Client: The target is small, acid-soluble spore protein I from Paenibacillaceae: MNTIDLRQAIITRVKDKSNEELTDIIQDSIGSDERALPGLGVLFEMIWQDSSASDQSRMVNSLHQHLHTDSGAPESGLGHS
My starting antibody Fv, numbered sequentially along each chain, is: VH: QVQLQESGPGLVAPSQSLSITCTVSGFPPRLSLLNWVRQPPGKGLEWLGMIYGSGSTNYNSALKSRLSISKDNSKSQVFLKMNSLHTDDTARYYCARSSFLTGMYWGQGTTVTVSS VL: DIVLTQSPASLSASVGETVTITCRASGNVYADLAWYQQKQGKSPQLLVYYAEILDDGVPSRFSGSGSGTQYSLKINSLQPDDFGSYYCQHEGGSQTTFGGGTKLEIK

Consultant: All structures and effects here are computed, not measured, with each outcome resting on a model's rating of the interface.

Client: What does VH F100V do, in CDR-H3?

Consultant: Predicted affinity falls. F100 lies against the target's I10, V14, I25, G39 and L43. Valine keeps only I25 of these and adds a backbone hydrogen bond to R13, so it is probably too small for this hydrophobic patch.

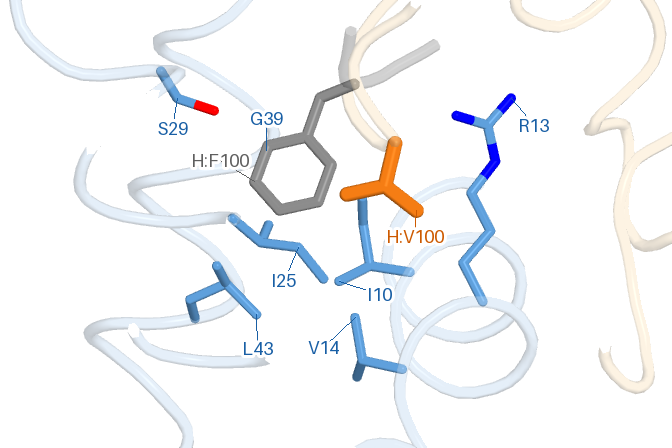
VH F100V near target I10, V14, I25 and L43, with the old side chain gray, the new one orange and target residues blue. The close-ups each come from a single predicted structure, whose polar contacts are dashed; the description keeps to bonds found in a majority of the models.

Client: And VH S98A with L101W, in the same loop?

Consultant: Predicted affinity holds about level, so the starting design stays. Position 98 makes no lasting contact either way. L101 touches target I10 and R13, whereas tryptophan spreads across I10, V14, I25, A36, G39 and L43 and hydrogen-bonds to S29. The pose shifts and VH F100 loses G39 and L43, so one ring may simply displace another.

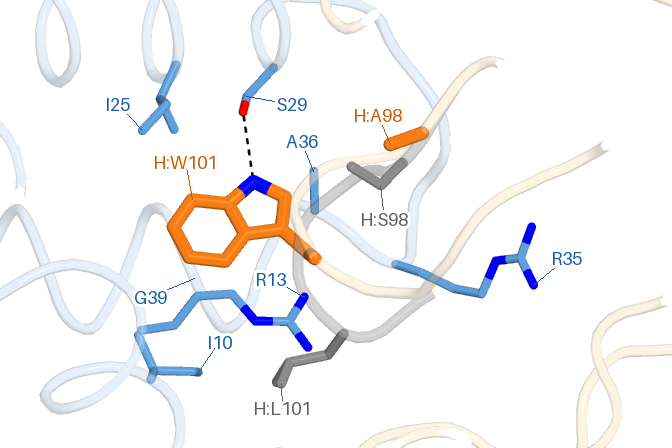
VH L101W and S98A, with target I10, I25, S29 and A36.

Client: What about VH F100K?

Consultant: It is predicted to weaken binding severely. The model cannot place the complex reliably, so the new contacts are unknown. Burying a charge in phenylalanine's hydrophobic patch would plausibly be costly.

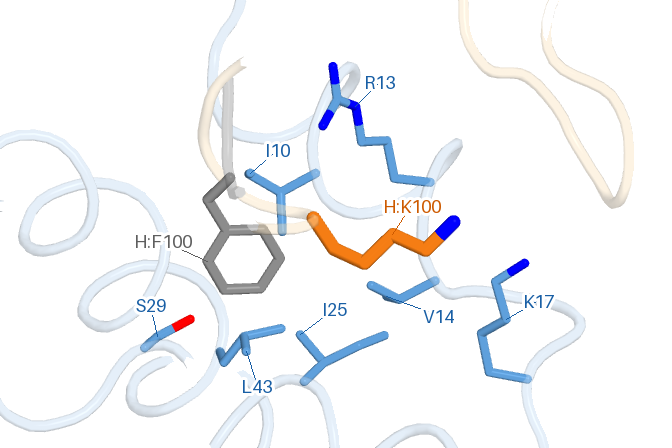
VH F100K, with target I10, V14, I25 and L43.

Client: How does VH S54D in CDR-H2 fare with VL G92P in CDR-L3?

Consultant: The pair scores below the starting design, with no dependable pose. S54 sits by target E20 and bonds to D24 through its backbone, so aspartate may be repelled. G92 has no stable contact, but proline could distort its loop. Either might be responsible.

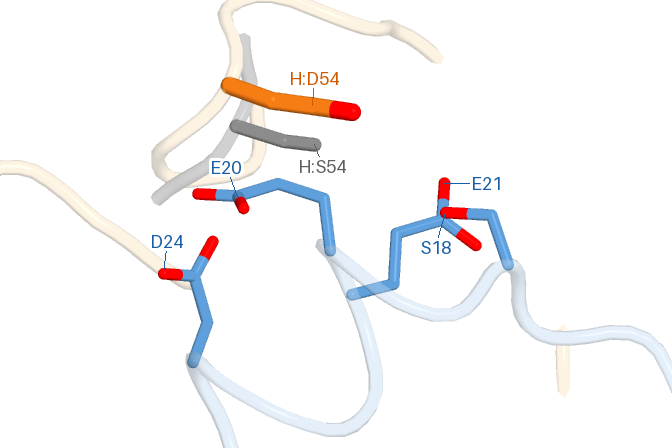
VH S54D, with target E20, E21 and D24.

Client: Suppose CDR-H3 takes VH S98E and L101F?

Consultant: Predicted affinity rises, making this the best design so far. Where serine had no steady partner, E98 forms a salt bridge with target R13. F101 extends well beyond leucine's reach, meeting I10, I25, S29, A36, G39, L40 and L43, while the pose shifts and VH F100 gives up G39 and L43. Charge pairing and fuller hydrophobic burial could both contribute.

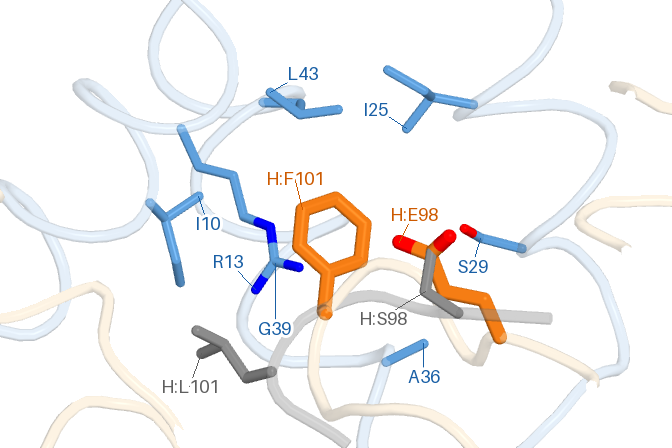
VH L101F and S98E, with target I10, R13, I25 and L43.

Client: What if VH F100Y comes with VL I53V and D55Y in CDR-L2?

Consultant: That is predicted to diminish binding, so it is dropped. Y100 keeps phenylalanine's contacts with target R13, V14 and I25 but loses K17, and V53 loses a faint touch on L6. Y55 rests against R35 without aspartate's salt bridge, a plausible cost, though the substitutions cannot be separated.

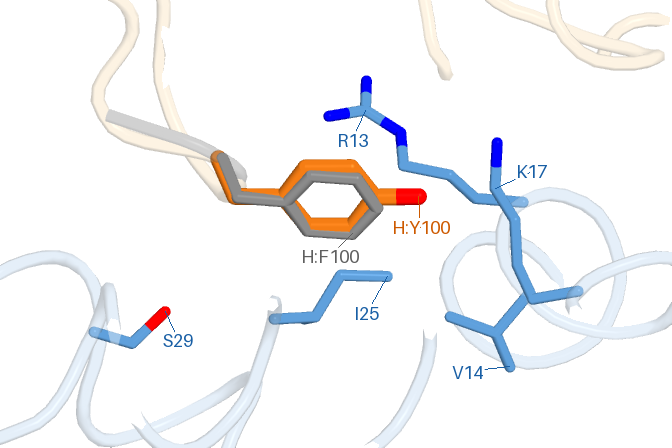
VH F100Y, with target R13, V14, K17 and I25.

Client: And VH F101D with VL D32W in CDR-L1 and S94L in CDR-L3?

Consultant: Predicted affinity decreases sharply. D101 leaves the hydrophobic patch, touching only target R35 and A36. W32 lies against A9 and R13 but forfeits the salt bridge to R13, and L94 meets D16 where serine grazed K17 and E21. Lost burial and lost charge pairing probably compound each other.

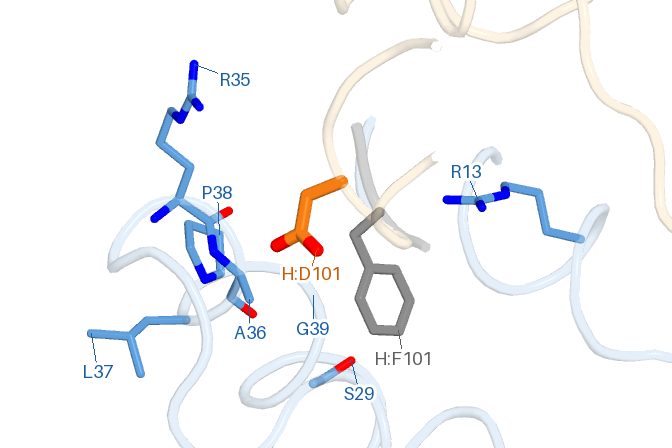
VH F101D, with target R35, A36 and G39.

Client: What happens with VH R30N and S32Y in CDR-H1, plus VH F100I?

Consultant: This variant scores below the best design so far. N30 loses arginine's salt bridges to target D24 and D28 and its hydrogen bond to Q27. Y32 only brushes D28, as serine did, and I100 lets go of V14 and K17. The losses at 30 and 100 are both reasonable suspects.

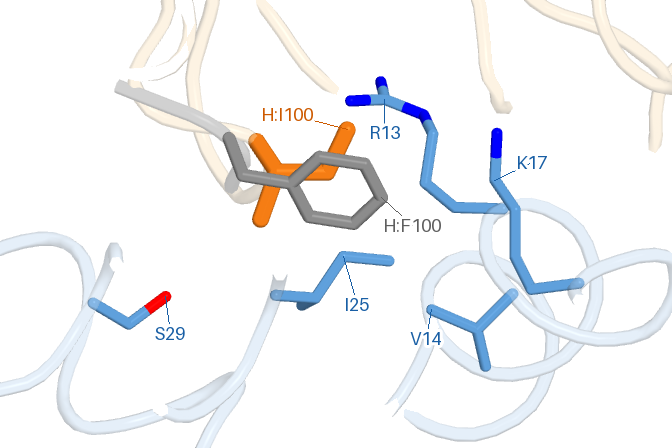
VH F100I, with target R13, V14, K17 and I25.

Client: How about VL I53K, in CDR-L2?

Consultant: It is predicted to strengthen binding and is carried forward. Isoleucine grazes target L6, while lysine has no steady partner. Elsewhere, VH Y52 gains K17 and I25, but VH R30, S54 and S56 lose hydrogen bonds. The contacts do not really explain the gain.

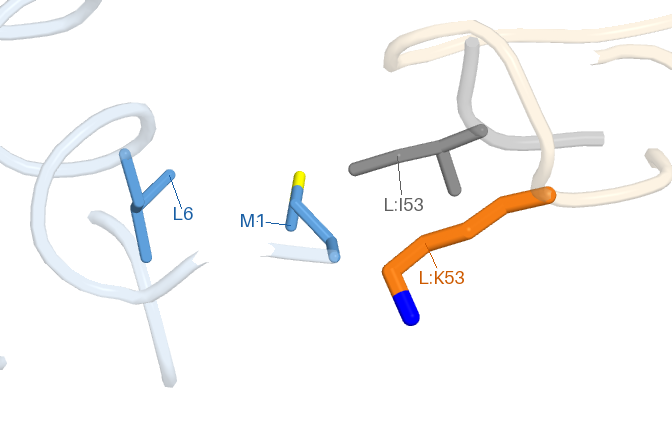
VL I53K, with target M1 and L6.

Client: What does VH G53A do, in CDR-H2?

Consultant: Predicted affinity is essentially unchanged, and glycine stays. Its backbone hydrogen bond to target D24 gives way to a light touch, but neighboring VH S54 gains a bond to D24, which may compensate.

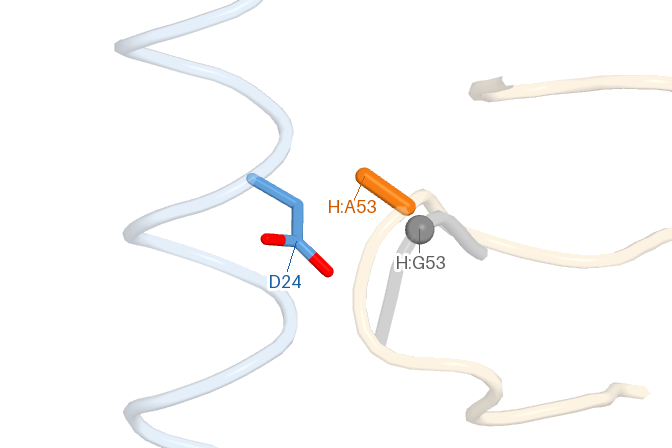
VH G53A, with target D24.

Client: And VL D56Q, in CDR-L2?

Consultant: Predicted affinity falls, so aspartate stays. Both residues only skim target R35, though removing a negative charge could reduce longer-range attraction. Contacts also shuffle in CDR-H2, where VH S56 swaps E21 for E20, leaving the cause uncertain.

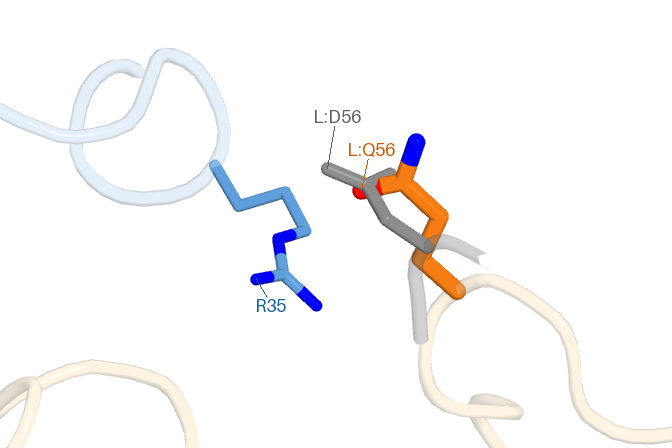
VL D56Q, with target R35.

Client: What about VH N58D in CDR-H2, with VL D55E and S94R?

Consultant: Together they are predicted to boost binding, and they become part of the best design so far. N58 and S94 only graze target K17. Now D58 forms a salt bridge with K17, while R94 forms one with E21 and hydrogen-bonds to the D16 backbone. E55 preserves the bridge to R35. The new pairings seem to outweigh the like charges nearby, D58 beside E21 and R94 beside K17, though no substitution can be credited alone.

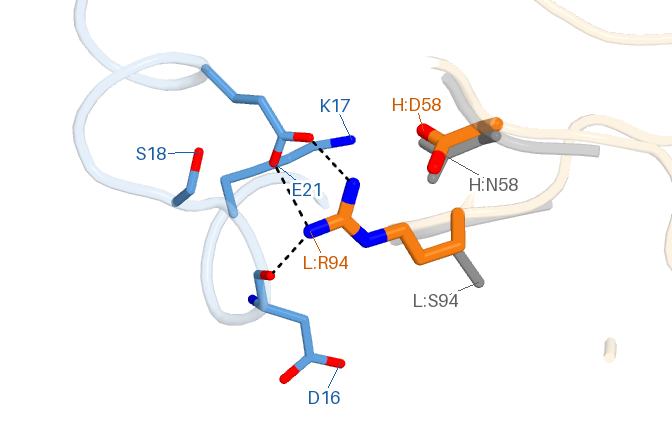
VL S94R and VH N58D, with target D16, K17 and E21.

Client: How do VL D32T and G93S, in CDR-L1 and CDR-L3, fare?

Consultant: Predicted affinity decreases, and neither is kept. T32 touches target A9 and R13 but cannot make aspartate's salt bridge to R13. S93 retains glycine's backbone bond to K17 and adds a hydrogen bond to D16. The missing bridge looks the likelier cause.

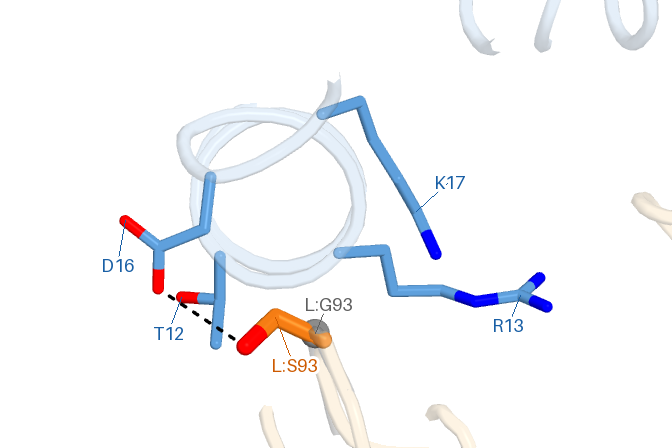
VL G93S, with target R13, D16 and K17.

Client: And VH R30Y and L33K in CDR-H1, with VH Y52K in CDR-H2?

Consultant: The variant scores far below the best design so far, and its pose is too uncertain to read. It removes R30's salt bridge to target D24 and the Y52 ring that lies against K17 and E21. The lysines would also sit near hydrophobic I25 and positive K17, which may add to the cost.

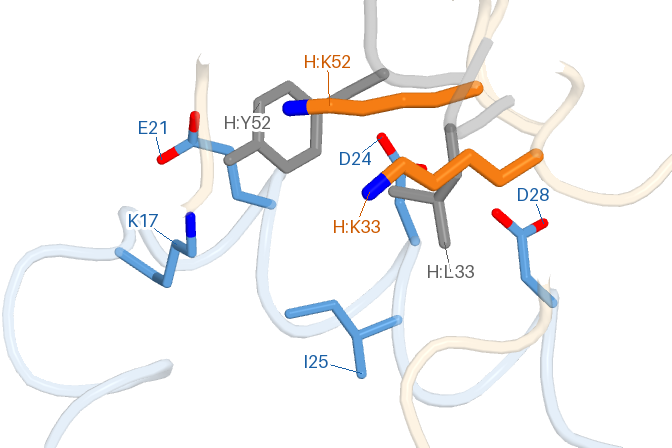
VH Y52K and L33K, with target K17, E21, I25 and D28.

Client: What does VL G93S do alone?

Consultant: Predicted affinity barely moves, so glycine remains. Serine keeps the backbone bond to target K17 and adds bonds to the R13 and D16 backbones, while VL R94 loses its packing against K17. This points to VL D32T as the reason the earlier pair scores lower.

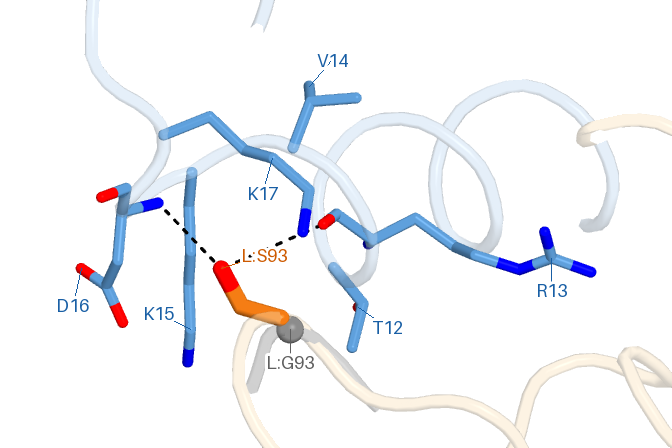
VL G93S, with target R13, D16 and K17.

Client: What about VL Y49K, in the framework, with VL R94Q?

Consultant: They are predicted to weaken binding greatly. Y49 rests against target R35, and lysine puts a like charge there. Q94 merely brushes D16, losing arginine's bond to that backbone and its salt bridge to E21. Repulsion and lost attraction may both matter.

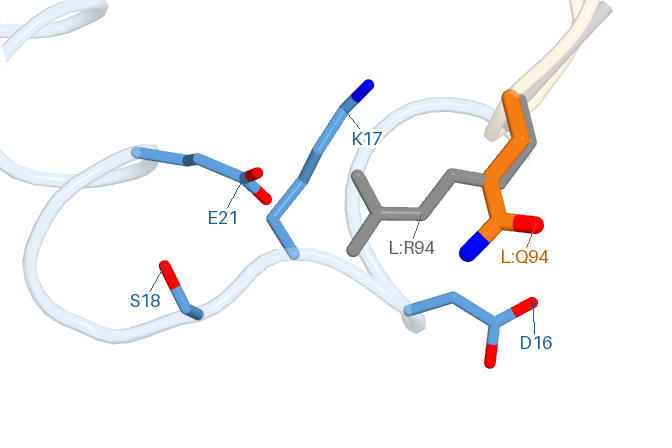
VL R94Q, with target D16, K17 and E21.

Client: And VH L33T in CDR-H1 with VH S99G in CDR-H3?

Consultant: Predicted affinity falls, even though T33 hydrogen-bonds to target D28, where leucine only grazed I25 and D28. Position 99 has no steady contact either way, but glycine might loosen the loop, and VH F100 does lose its backbone bond to R13. Neither is kept.

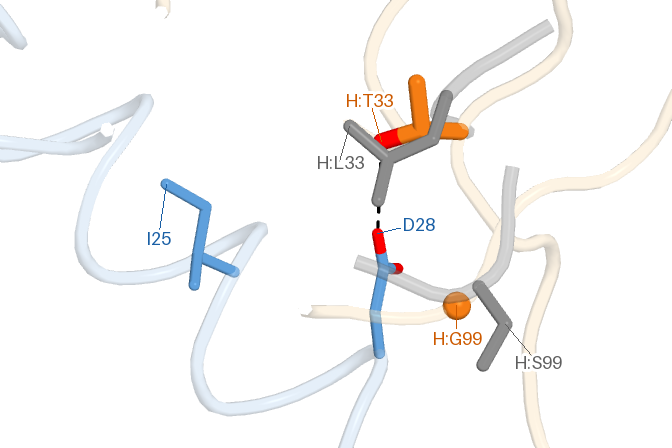
VH L33T and S99G, with target I25 and D28.

Client: How does VH T102W in CDR-H3 do with VL Y30T in CDR-L1 and VL G93W?

Consultant: Predicted affinity decreases steeply. W102 adds target D33 and A36 to threonine's contact with R35. However, Y30 covers D5, Q8 and A9, whereas T30 only skims A9 and T12. W93 trades the backbone bond to K17 for contact with K15 and D16, and VH E98 loses its bridge to R13. The added bulk apparently cannot offset these losses.

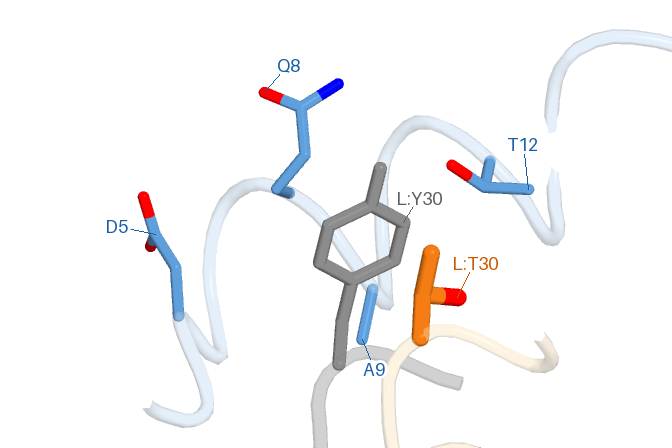
VL Y30T, with target D5, Q8, A9 and T12.

Client: Which design comes out best overall?

Consultant: The one carrying VH N58D, S98E and L101F with VL I53K, D55E and S94R. It scores far above the start, with a confidently modelled interface: VH: QVQLQESGPGLVAPSQSLSITCTVSGFPPRLSLLNWVRQPPGKGLEWLGMIYGSGSTDYNSALKSRLSISKDNSKSQVFLKMNSLHTDDTARYYCARESFFTGMYWGQGTTVTVSS VL: DIVLTQSPASLSASVGETVTITCRASGNVYADLAWYQQKQGKSPQLLVYYAEKLEDGVPSRFSGSGSGTQYSLKINSLQPDDFGSYYCQHEGGRQTTFGGGTKLEIK

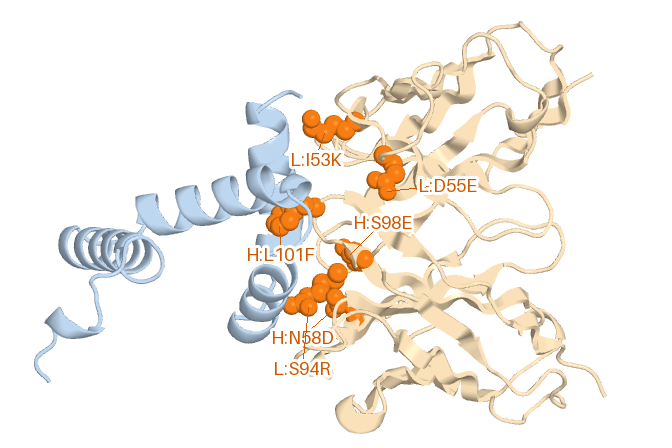
The final complex, with the target pale blue, the binder pale orange and side chains that differ from the start as orange spheres.

Client: So what does this target want from a binder?

Consultant: The predictions favor phenylalanines at VH 100 and 101, covering the hydrophobic surface formed by target I10, V14, I25, A36, G39 and L40. Around it they favor complementary charges: acidic VH E98, VL D32 and VL E91 for R13, VH D58 for K17, VL E55 for R35, and arginines at VL 94 for E21 and VH 30 for D24. Tyrosines at VH 52, VL 30 and VL 49 complete the rim, and lysine is preferred at VL 53 for unclear reasons.

They disfavor a smaller or charged residue at VH 100 and loss of the acid at VL 56. With less certainty, since the evidence comes from combined substitutions, they also disfavor charge at VH 101, broken salt bridges, replaced rim tyrosines and a lysine facing R35. Extra hydrogen bonds or bulk alone do not reliably raise predicted affinity.